Researcher: The target is the cell division protein ZapA from Pseudomonadota: MSEKGALTINLLGREFRVGCPEGEEQQLMASVEYLNRKLRETRDTGKVVGNERIALMVALNIAHEFLQRKPGDSGVDGTAIRRRIASMQENLEAALSADQENLF

The starting minibinder is: MSEREEKKKQILKIFIQEIMELLMAIIEEYKKKKADDDDDDDDEEERHFYNLLIILFRLLYELTAEFIPEKMRRRIEEFLKEARS

Here is the predicted structure of the unmutated complex.
Amino acid sequence: MSEKGALTINLLGREFRVGCPEGEEQQLMASVEYLNRKLRETRDTGKVVGNERIALMVALNIAHEFLQRKPGDSGVDGTAIRRRIASMQENLEAALSADQENLF
Amino acid sequence: MSEREEKKKQILKIFIQEIMELLMAIIEEYKKKKADDDDDDDDEEERHFYNLLIILFRLLYELTAEFIPEKMRRRIEEFLKEARS
């Protein structure tokens, strides 16, 4: 059981139980608030419809942001990952824009 | 279901699988870097991003599991057990 140090959070109207080390509860809740803000902002643009697509767009944006904050040392194959993320973002935005008129 | 909607659903399935693979790769690389680090170069901001990606990965999986082949779902669930432990 993961009851010790677990928090209940809400994302897109769904409840999740996440583990939280002692003393990190405020940091975790700040991250959840940031995530909820990003999810809401993406939903409110009207460019994407559906919780799956909203979460996909936010996931790509956050992953891209994370990799950009550590560009100095490329001990990981970060260049290929960054290129893949950029390609996925472009393809997703193009597909979702077309869907707004023809689907959903 | 119209043929157009079916094609778009297939495209979405492929895209979901690629994103889930990408997120797992990023999380695994961060775990490897932290495990090999002798002076602990990661800061609190990097740790928060890692936690954020794990939470987002779980959210995304819960929303998209029906679009993911069972073989990949088993890999994802095993991956999540390791992250939770």

Modeller: Every structure and binding outcome here is predicted, and nothing is measured.

Researcher: The first round mutates the binder from I to N at position 26, which rests against target F66 and I81. What happens?

Modeller: The modelled interaction gets weaker. N26 only grazes target I81, suggesting that a polar amide suits this hydrophobic patch poorly.

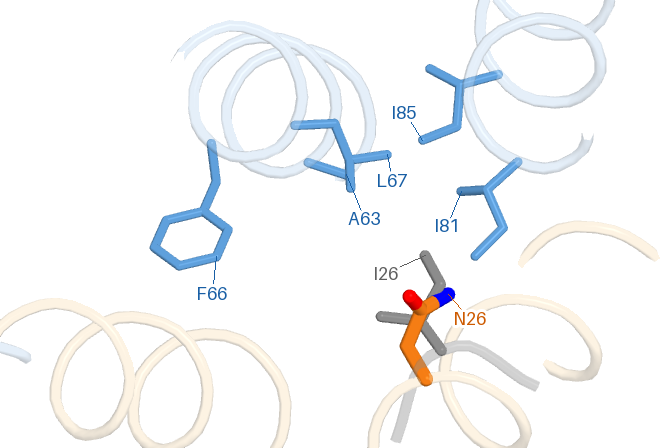
I to N at position 26 near target F66 and I81, with the old side chain gray, the new orange and target residues blue. Dashes in these pictures mark polar contacts in a single prediction; the description keeps to bonds found in a majority of the models.

Researcher: What about L to T at position 52, in helix 2, touching target S31, Y34, L35 and I62?

Modeller: Predicted affinity is higher, and the mutation is kept. T52 retains all those partners except S31, while binder R47 gains a hydrogen bond to target Q27 and binder E62 a salt bridge to target R14. A smaller side chain may let the helix settle better.

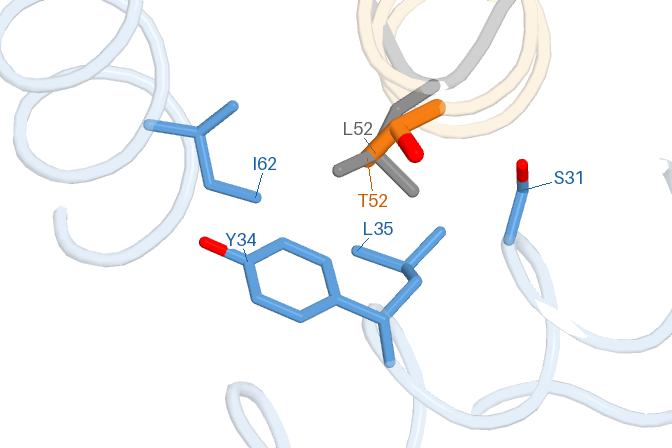
L to T at position 52, with target S31, Y34, L35 and I62.

Researcher: Next come E to I at position 18, I to V at 26, K to E at 33 and A to N at 83.

Modeller: Binder E18 touches target M88, I26 meets target A63 and F66, K33 lies near target K70, and A83 has no stable partner. The variant is predicted to bind far worse. E33 pairs with target K70, but V26 only brushes target I81. Lost packing may outweigh the new salt bridge.

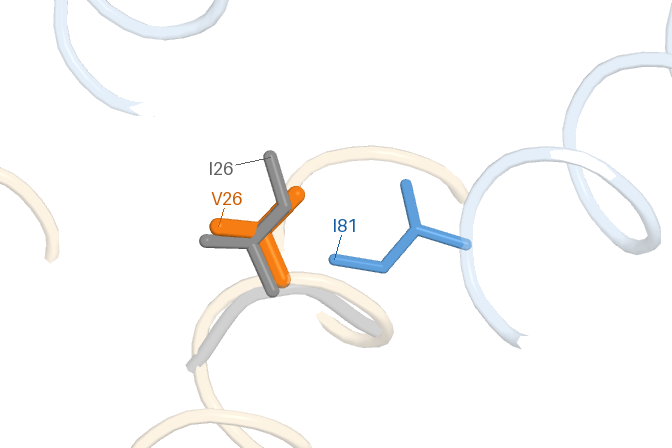
I to V at position 26 near target I81, with the old binder overlaid on the new pose.

Researcher: And D to S at position 42, E to N at 44, T to F at 52 and L to F at 60?

Modeller: Only two have regular partners: T52 meets target Y34, L35 and I62, and L60 meets target A55 and L56. Predicted affinity is much lower. No reliable pose emerges, so crowding by the two rings is only a guess.

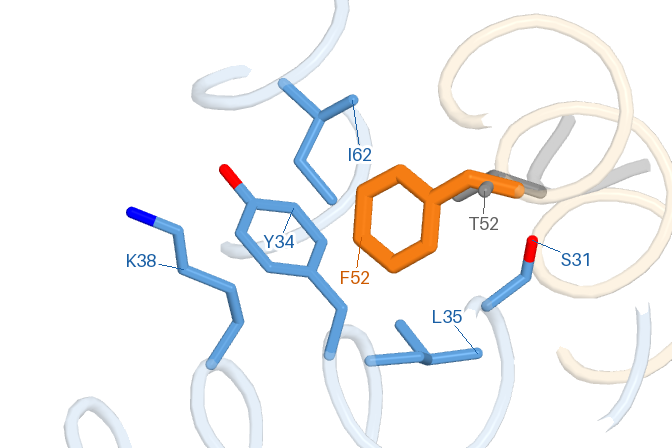
T to F at position 52, with target Y34, L35 and I62.

Researcher: How about E to D at position 18, F to L at 49, N to V at 51 and L to F at 60?

Modeller: On the target, these respectively touch M88; I62, F66 and R69; L28; and A55 and L56. The set is predicted to weaken binding. L49 trades target I62 for Y34, V51 moves to target S31, and F60 keeps its partners. Losing the ring at 49 may contribute.

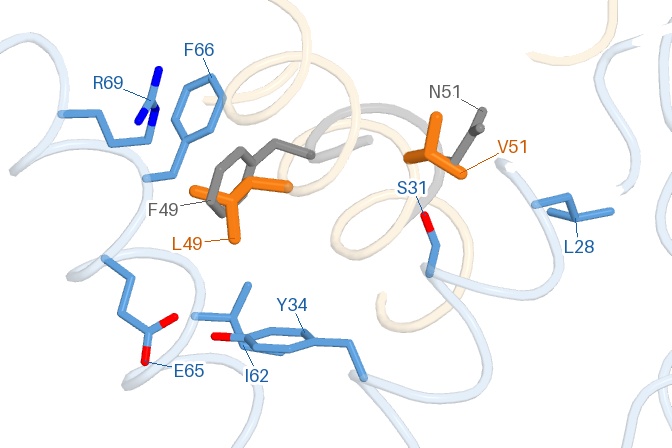
F to L at position 49 and N to V at 51, with target S31, I62 and F66.

Researcher: Take I to A at position 16, E to M at 45, E to H at 46 and R to Q at 58.

Modeller: I16 touches target L56, the glutamates pair with target R69 and K70, and R58 hydrogen-bonds to target R17's backbone. The combination is predicted to be neutral and is not kept. Both salt bridges vanish, so they seem dispensable, while Q58 preserves the backbone bond.

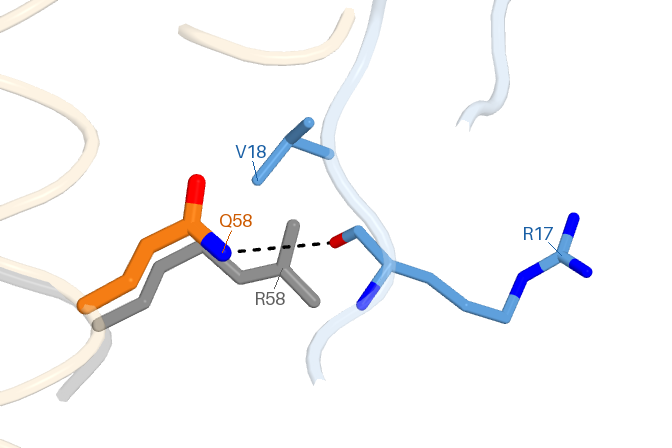
R to Q at position 58, with target R17 and V18.

Researcher: What of K to L at position 33, close to the similarly charged target K70?

Modeller: Predicted affinity is about the same, so K33 stays. Leucine removes the like-charge pairing but finds no lasting partner; the repulsion probably costs little.

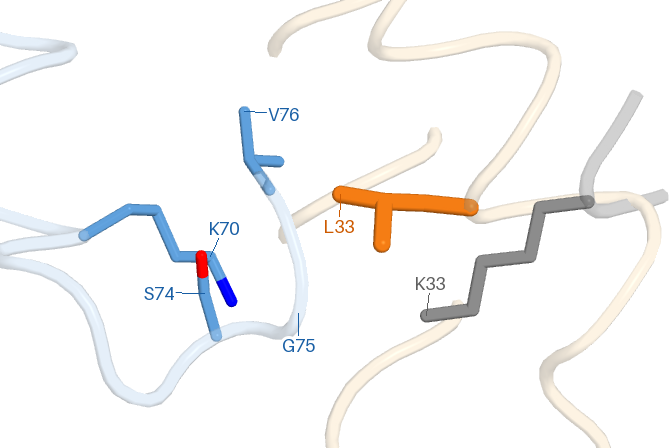
K to L at position 33, near target K70.

Researcher: Now K to R at position 8, F to L at 15, M to L at 20 and L to F at 53?

Modeller: K8 pairs with target D99, F15 touches target L56, M88 and L92, M20 has no regular partner, and L53 meets target I62. The modelled interaction gets stronger, and all four join the best design so far. R8 lies against target A95 and A98, L15 against target M88, N91 and L92, and F53 against target I62, A63 and F66. The ring's broader hydrophobic coverage may help, but no single mutation can be credited.

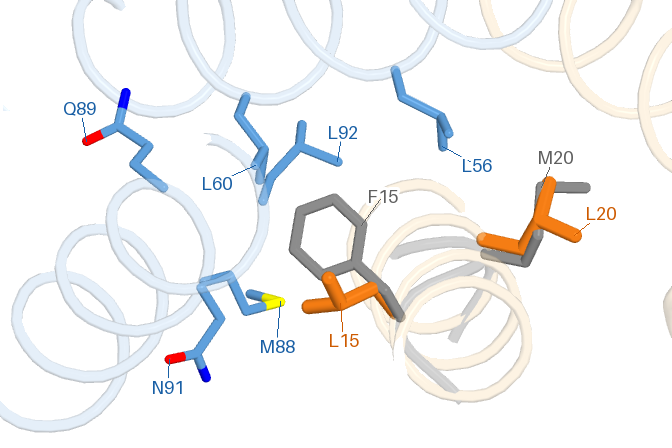
F to L at position 15 and M to L at 20, with target M88, N91 and L92.

Researcher: Then R to Y at position 8, E to Q at both 29 and 45, and L to H at 60?

Modeller: Their respective target partners are A95 and A98; S74, faintly; R69; and A55 and L56. This is predicted to be strongly deleterious. Y8 gains a hydrogen bond to target R53, but Q45 loses the salt bridge and H60 loses target A55. Polar histidine on a hydrophobic surface is one plausible cause.

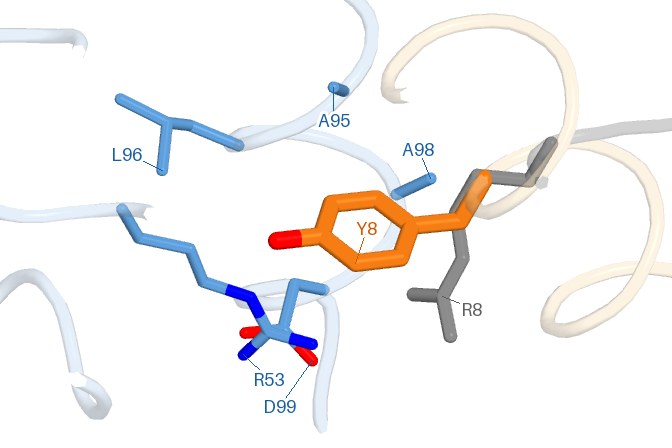
R to Y at position 8, with target R53 and A95.

Researcher: Consider F to H at position 49, F to L at 53, L to I at 60 and R to N at 84.

Modeller: Both phenylalanines touch target I62 and F66, L60 meets target A55 and L56, and binder R84 has no stable partner. Predicted binding is essentially unchanged, and nothing is kept. H49 and L53 retain only target F66, while I60 keeps both partners. Binder T52 also reaches target F66, perhaps compensating.

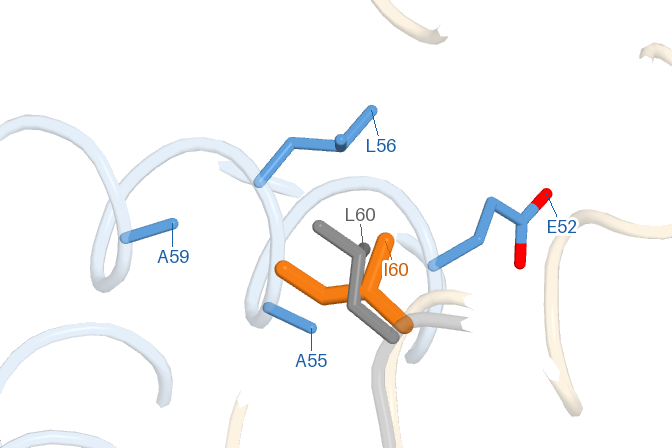
L to I at position 60, with target A55 and L56.

Researcher: What does R to L at position 8 do alone, where arginine touches target A95 and A98?

Modeller: It is predicted to bind worse. L8 contacts target A95 and D99, and that acidic neighbour probably suits a positive side chain better than a hydrophobic one.

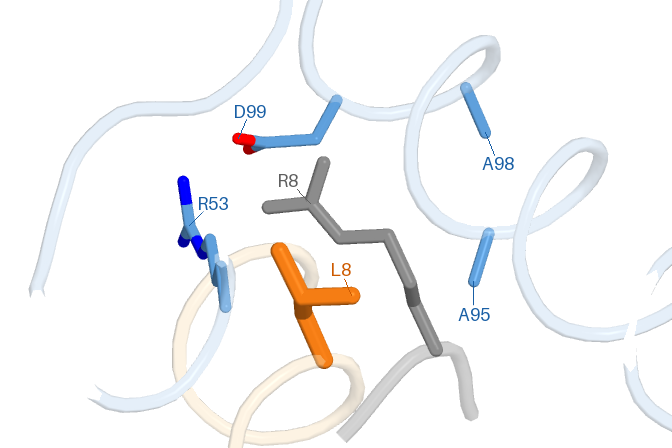
R to L at position 8, with target A95, A98 and D99.

Researcher: And I to L at position 55, which sits against target I9, L11 and L35?

Modeller: The modelled interaction holds steady, and I55 stays. Leucine touches target I9, S31 and V32, apparently exchanging one set of contacts for a comparable one.

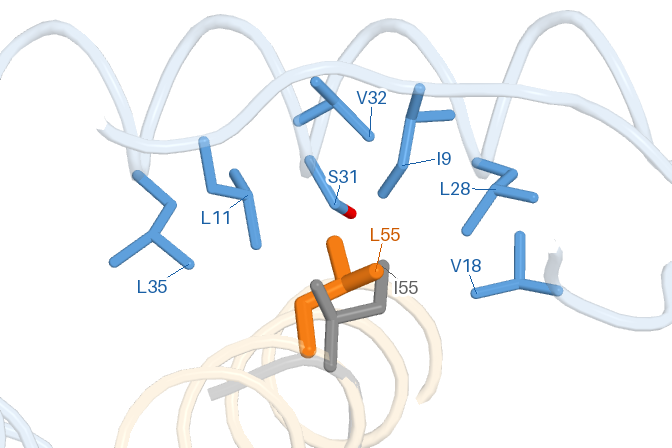
I to L at position 55, with target I9, L11 and V32.

Researcher: How about H to F at position 48, which touches target Y34 and hydrogen-bonds to target S31?

Modeller: That is predicted to be neutral, so H48 remains. F48 loses the side-chain hydrogen bond, keeps the backbone one and adds target A30. Extra packing may offset the loss.

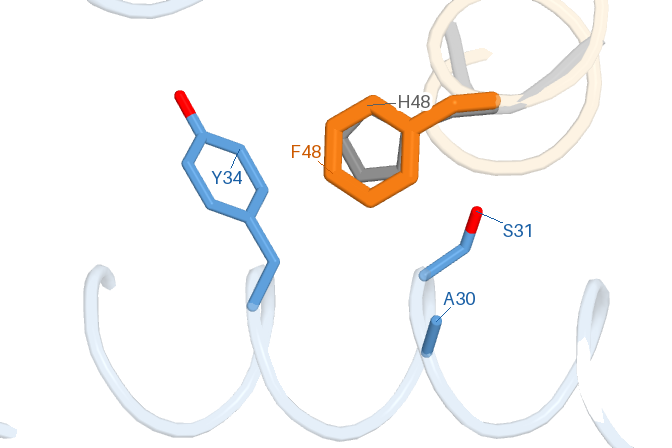
H to F at position 48, with target A30, S31 and Y34.

Researcher: Next are L to E at position 15, L to S at 59, E to I at 62 and R to W at 84.

Modeller: L15 contacts target M88, N91 and L92, L59 contacts target L11, F16 and L39, E62 pairs with target R14, and binder R84 is unengaged. The modelled interaction gets much weaker. E15 and S59 make only glancing contacts, and I62 loses the salt bridge. Putting polar groups into two hydrophobic patches probably accounts for much of this.

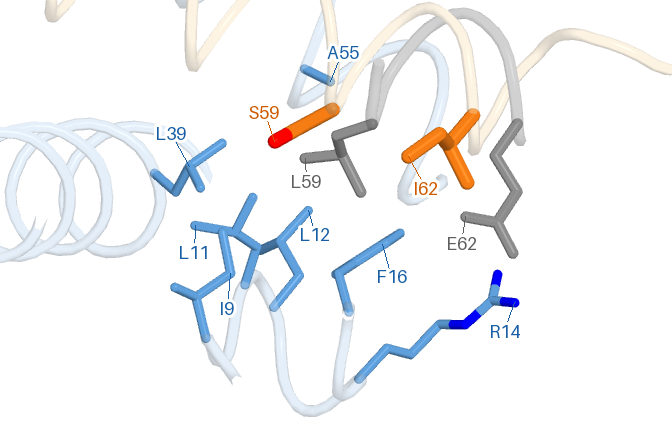
L to S at position 59 and E to I at 62, with target L11, R14 and F16.

Researcher: What about F to A at position 49, whose ring meets target I62, F66 and R69?

Modeller: Predicted affinity is lower. A49 keeps only target R69 and the pose shifts, suggesting that bulk here helps seat the binder.

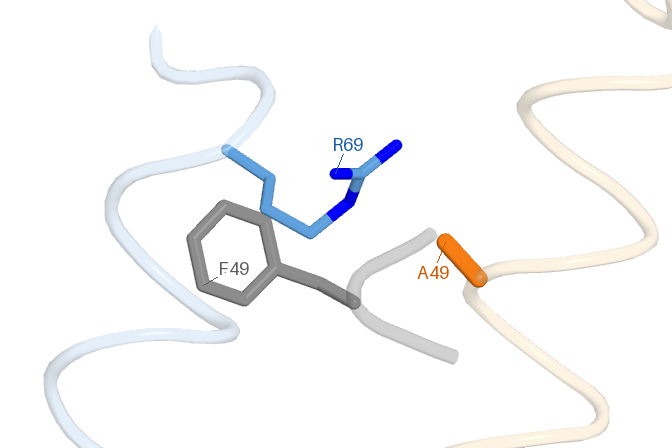
F to A at position 49 near target R69, with the old binder overlaid on the new pose.

Researcher: And E to R at position 45, H to F at 48, T to V at 52 and E to D at 66?

Modeller: E45 pairs with target R69, H48 meets target S31 and Y34, T52 meets target Y34 and I62, and E66 has no lasting partner. Predicted affinity hardly moves, and the set is not kept. R45 sits near a like charge, while F48 adds target A30 and V52 adds target S31. Valine's resemblance to threonine may explain why it is tolerated.

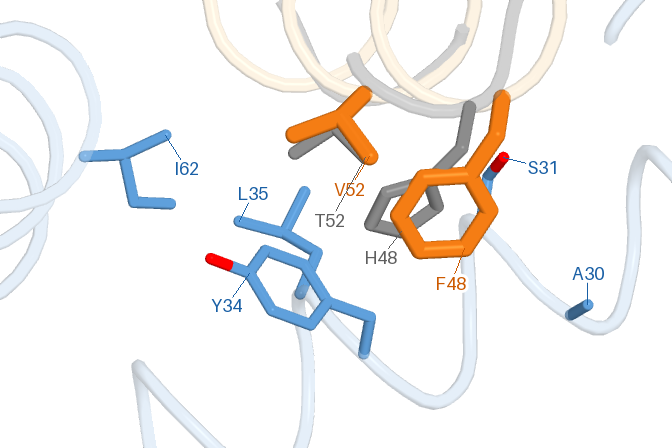
H to F at position 48 and T to V at 52, with target S31, Y34 and I62.

Researcher: Take R to K at position 8, R to H at 47, F to Y at 53 and L to I at 60.

Modeller: On the target, these respectively meet A95 and A98; E24 and Q27; I62, A63 and F66; and A55 and L56. The set is predicted to weaken binding greatly. The pose shifts: K8 pairs with target D99, but H47 disengages, Y53 loses target A63 and I60 moves to target A59. The lost salt bridge to target E24 or tyrosine's added hydroxyl could contribute.

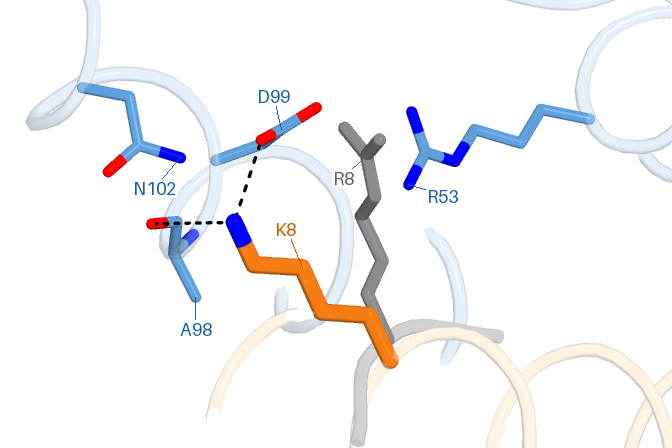
R to K at position 8 near target A98 and D99, with the old binder overlaid on the new pose.

Researcher: What of F to L at position 49, F to P at 53, R to S at 58 and L to K at 59?

Modeller: The rings share target I62 and F66, R58 bonds to target R17's backbone, and L59 meets target L11, F16 and L39. The variant is predicted to bind far worse, with no dependable pose to explain why. Proline may disrupt helix 2, and lysine may bury a charge.

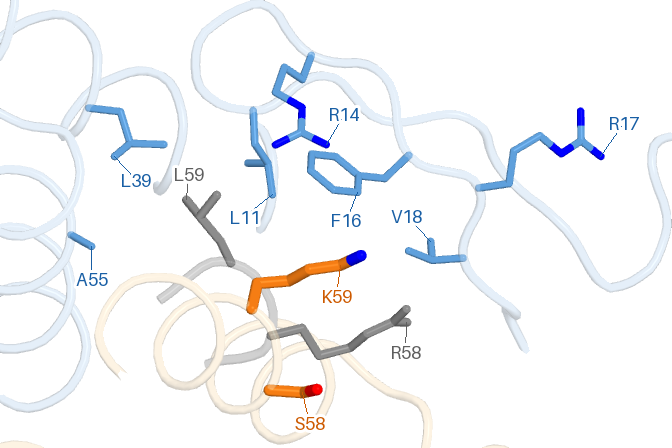
L to K at position 59 and R to S at 58, with target L11, F16 and R17.

Researcher: Which design is best overall?

Modeller: The one combining L to T at position 52, K to R at 8, F to L at 15, M to L at 20 and L to F at 53. It is predicted to bind far better than the start, with a confidently modelled interface: MSEREEKRKQILKILIQEILELLMAIIEEYKKKKADDDDDDDDEEERHFYNTFIILFRLLYELTAEFIPEKMRRRIEEFLKEARS

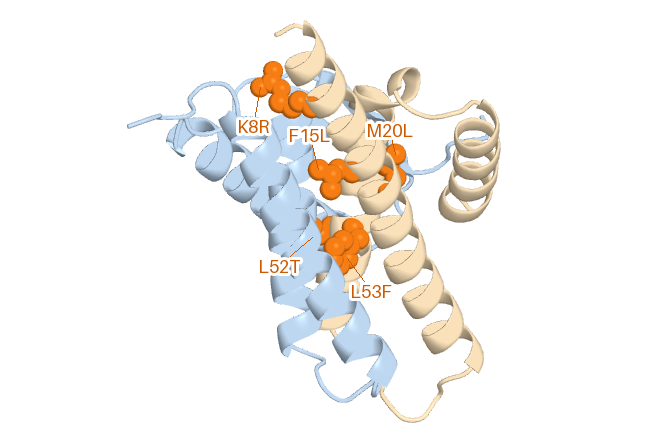
The final complex, with the target pale blue, the binder pale orange and the mutated side chains as orange spheres.

Researcher: So what does ZapA want from a binder?

Modeller: The predictions favor a hydrophobic face across two helices. In helix 1, binder L15, I19, L22 and I26 cover target L56, L60, F66, I85, M88 and L92. In helix 2, binder F49 and F53 cover target I62 and F66, although a variant lacking both rings is tolerated. Aliphatic residues at binder positions 55, 56, 59 and 60 extend that face over target L11, F16, L35 and A55.

They also favor a small branched side chain at binder position 52, and arginine over leucine at 8. Binder R47 and E62 supply salt bridges whose individual value is untested, while charge at 33 and 45 seems to matter little. They disfavor asparagine at 26 and alanine at 49 and, on evidence from combined mutations only, polar residues at 15, 59 and 60, a large ring at 52 and proline within helix 2.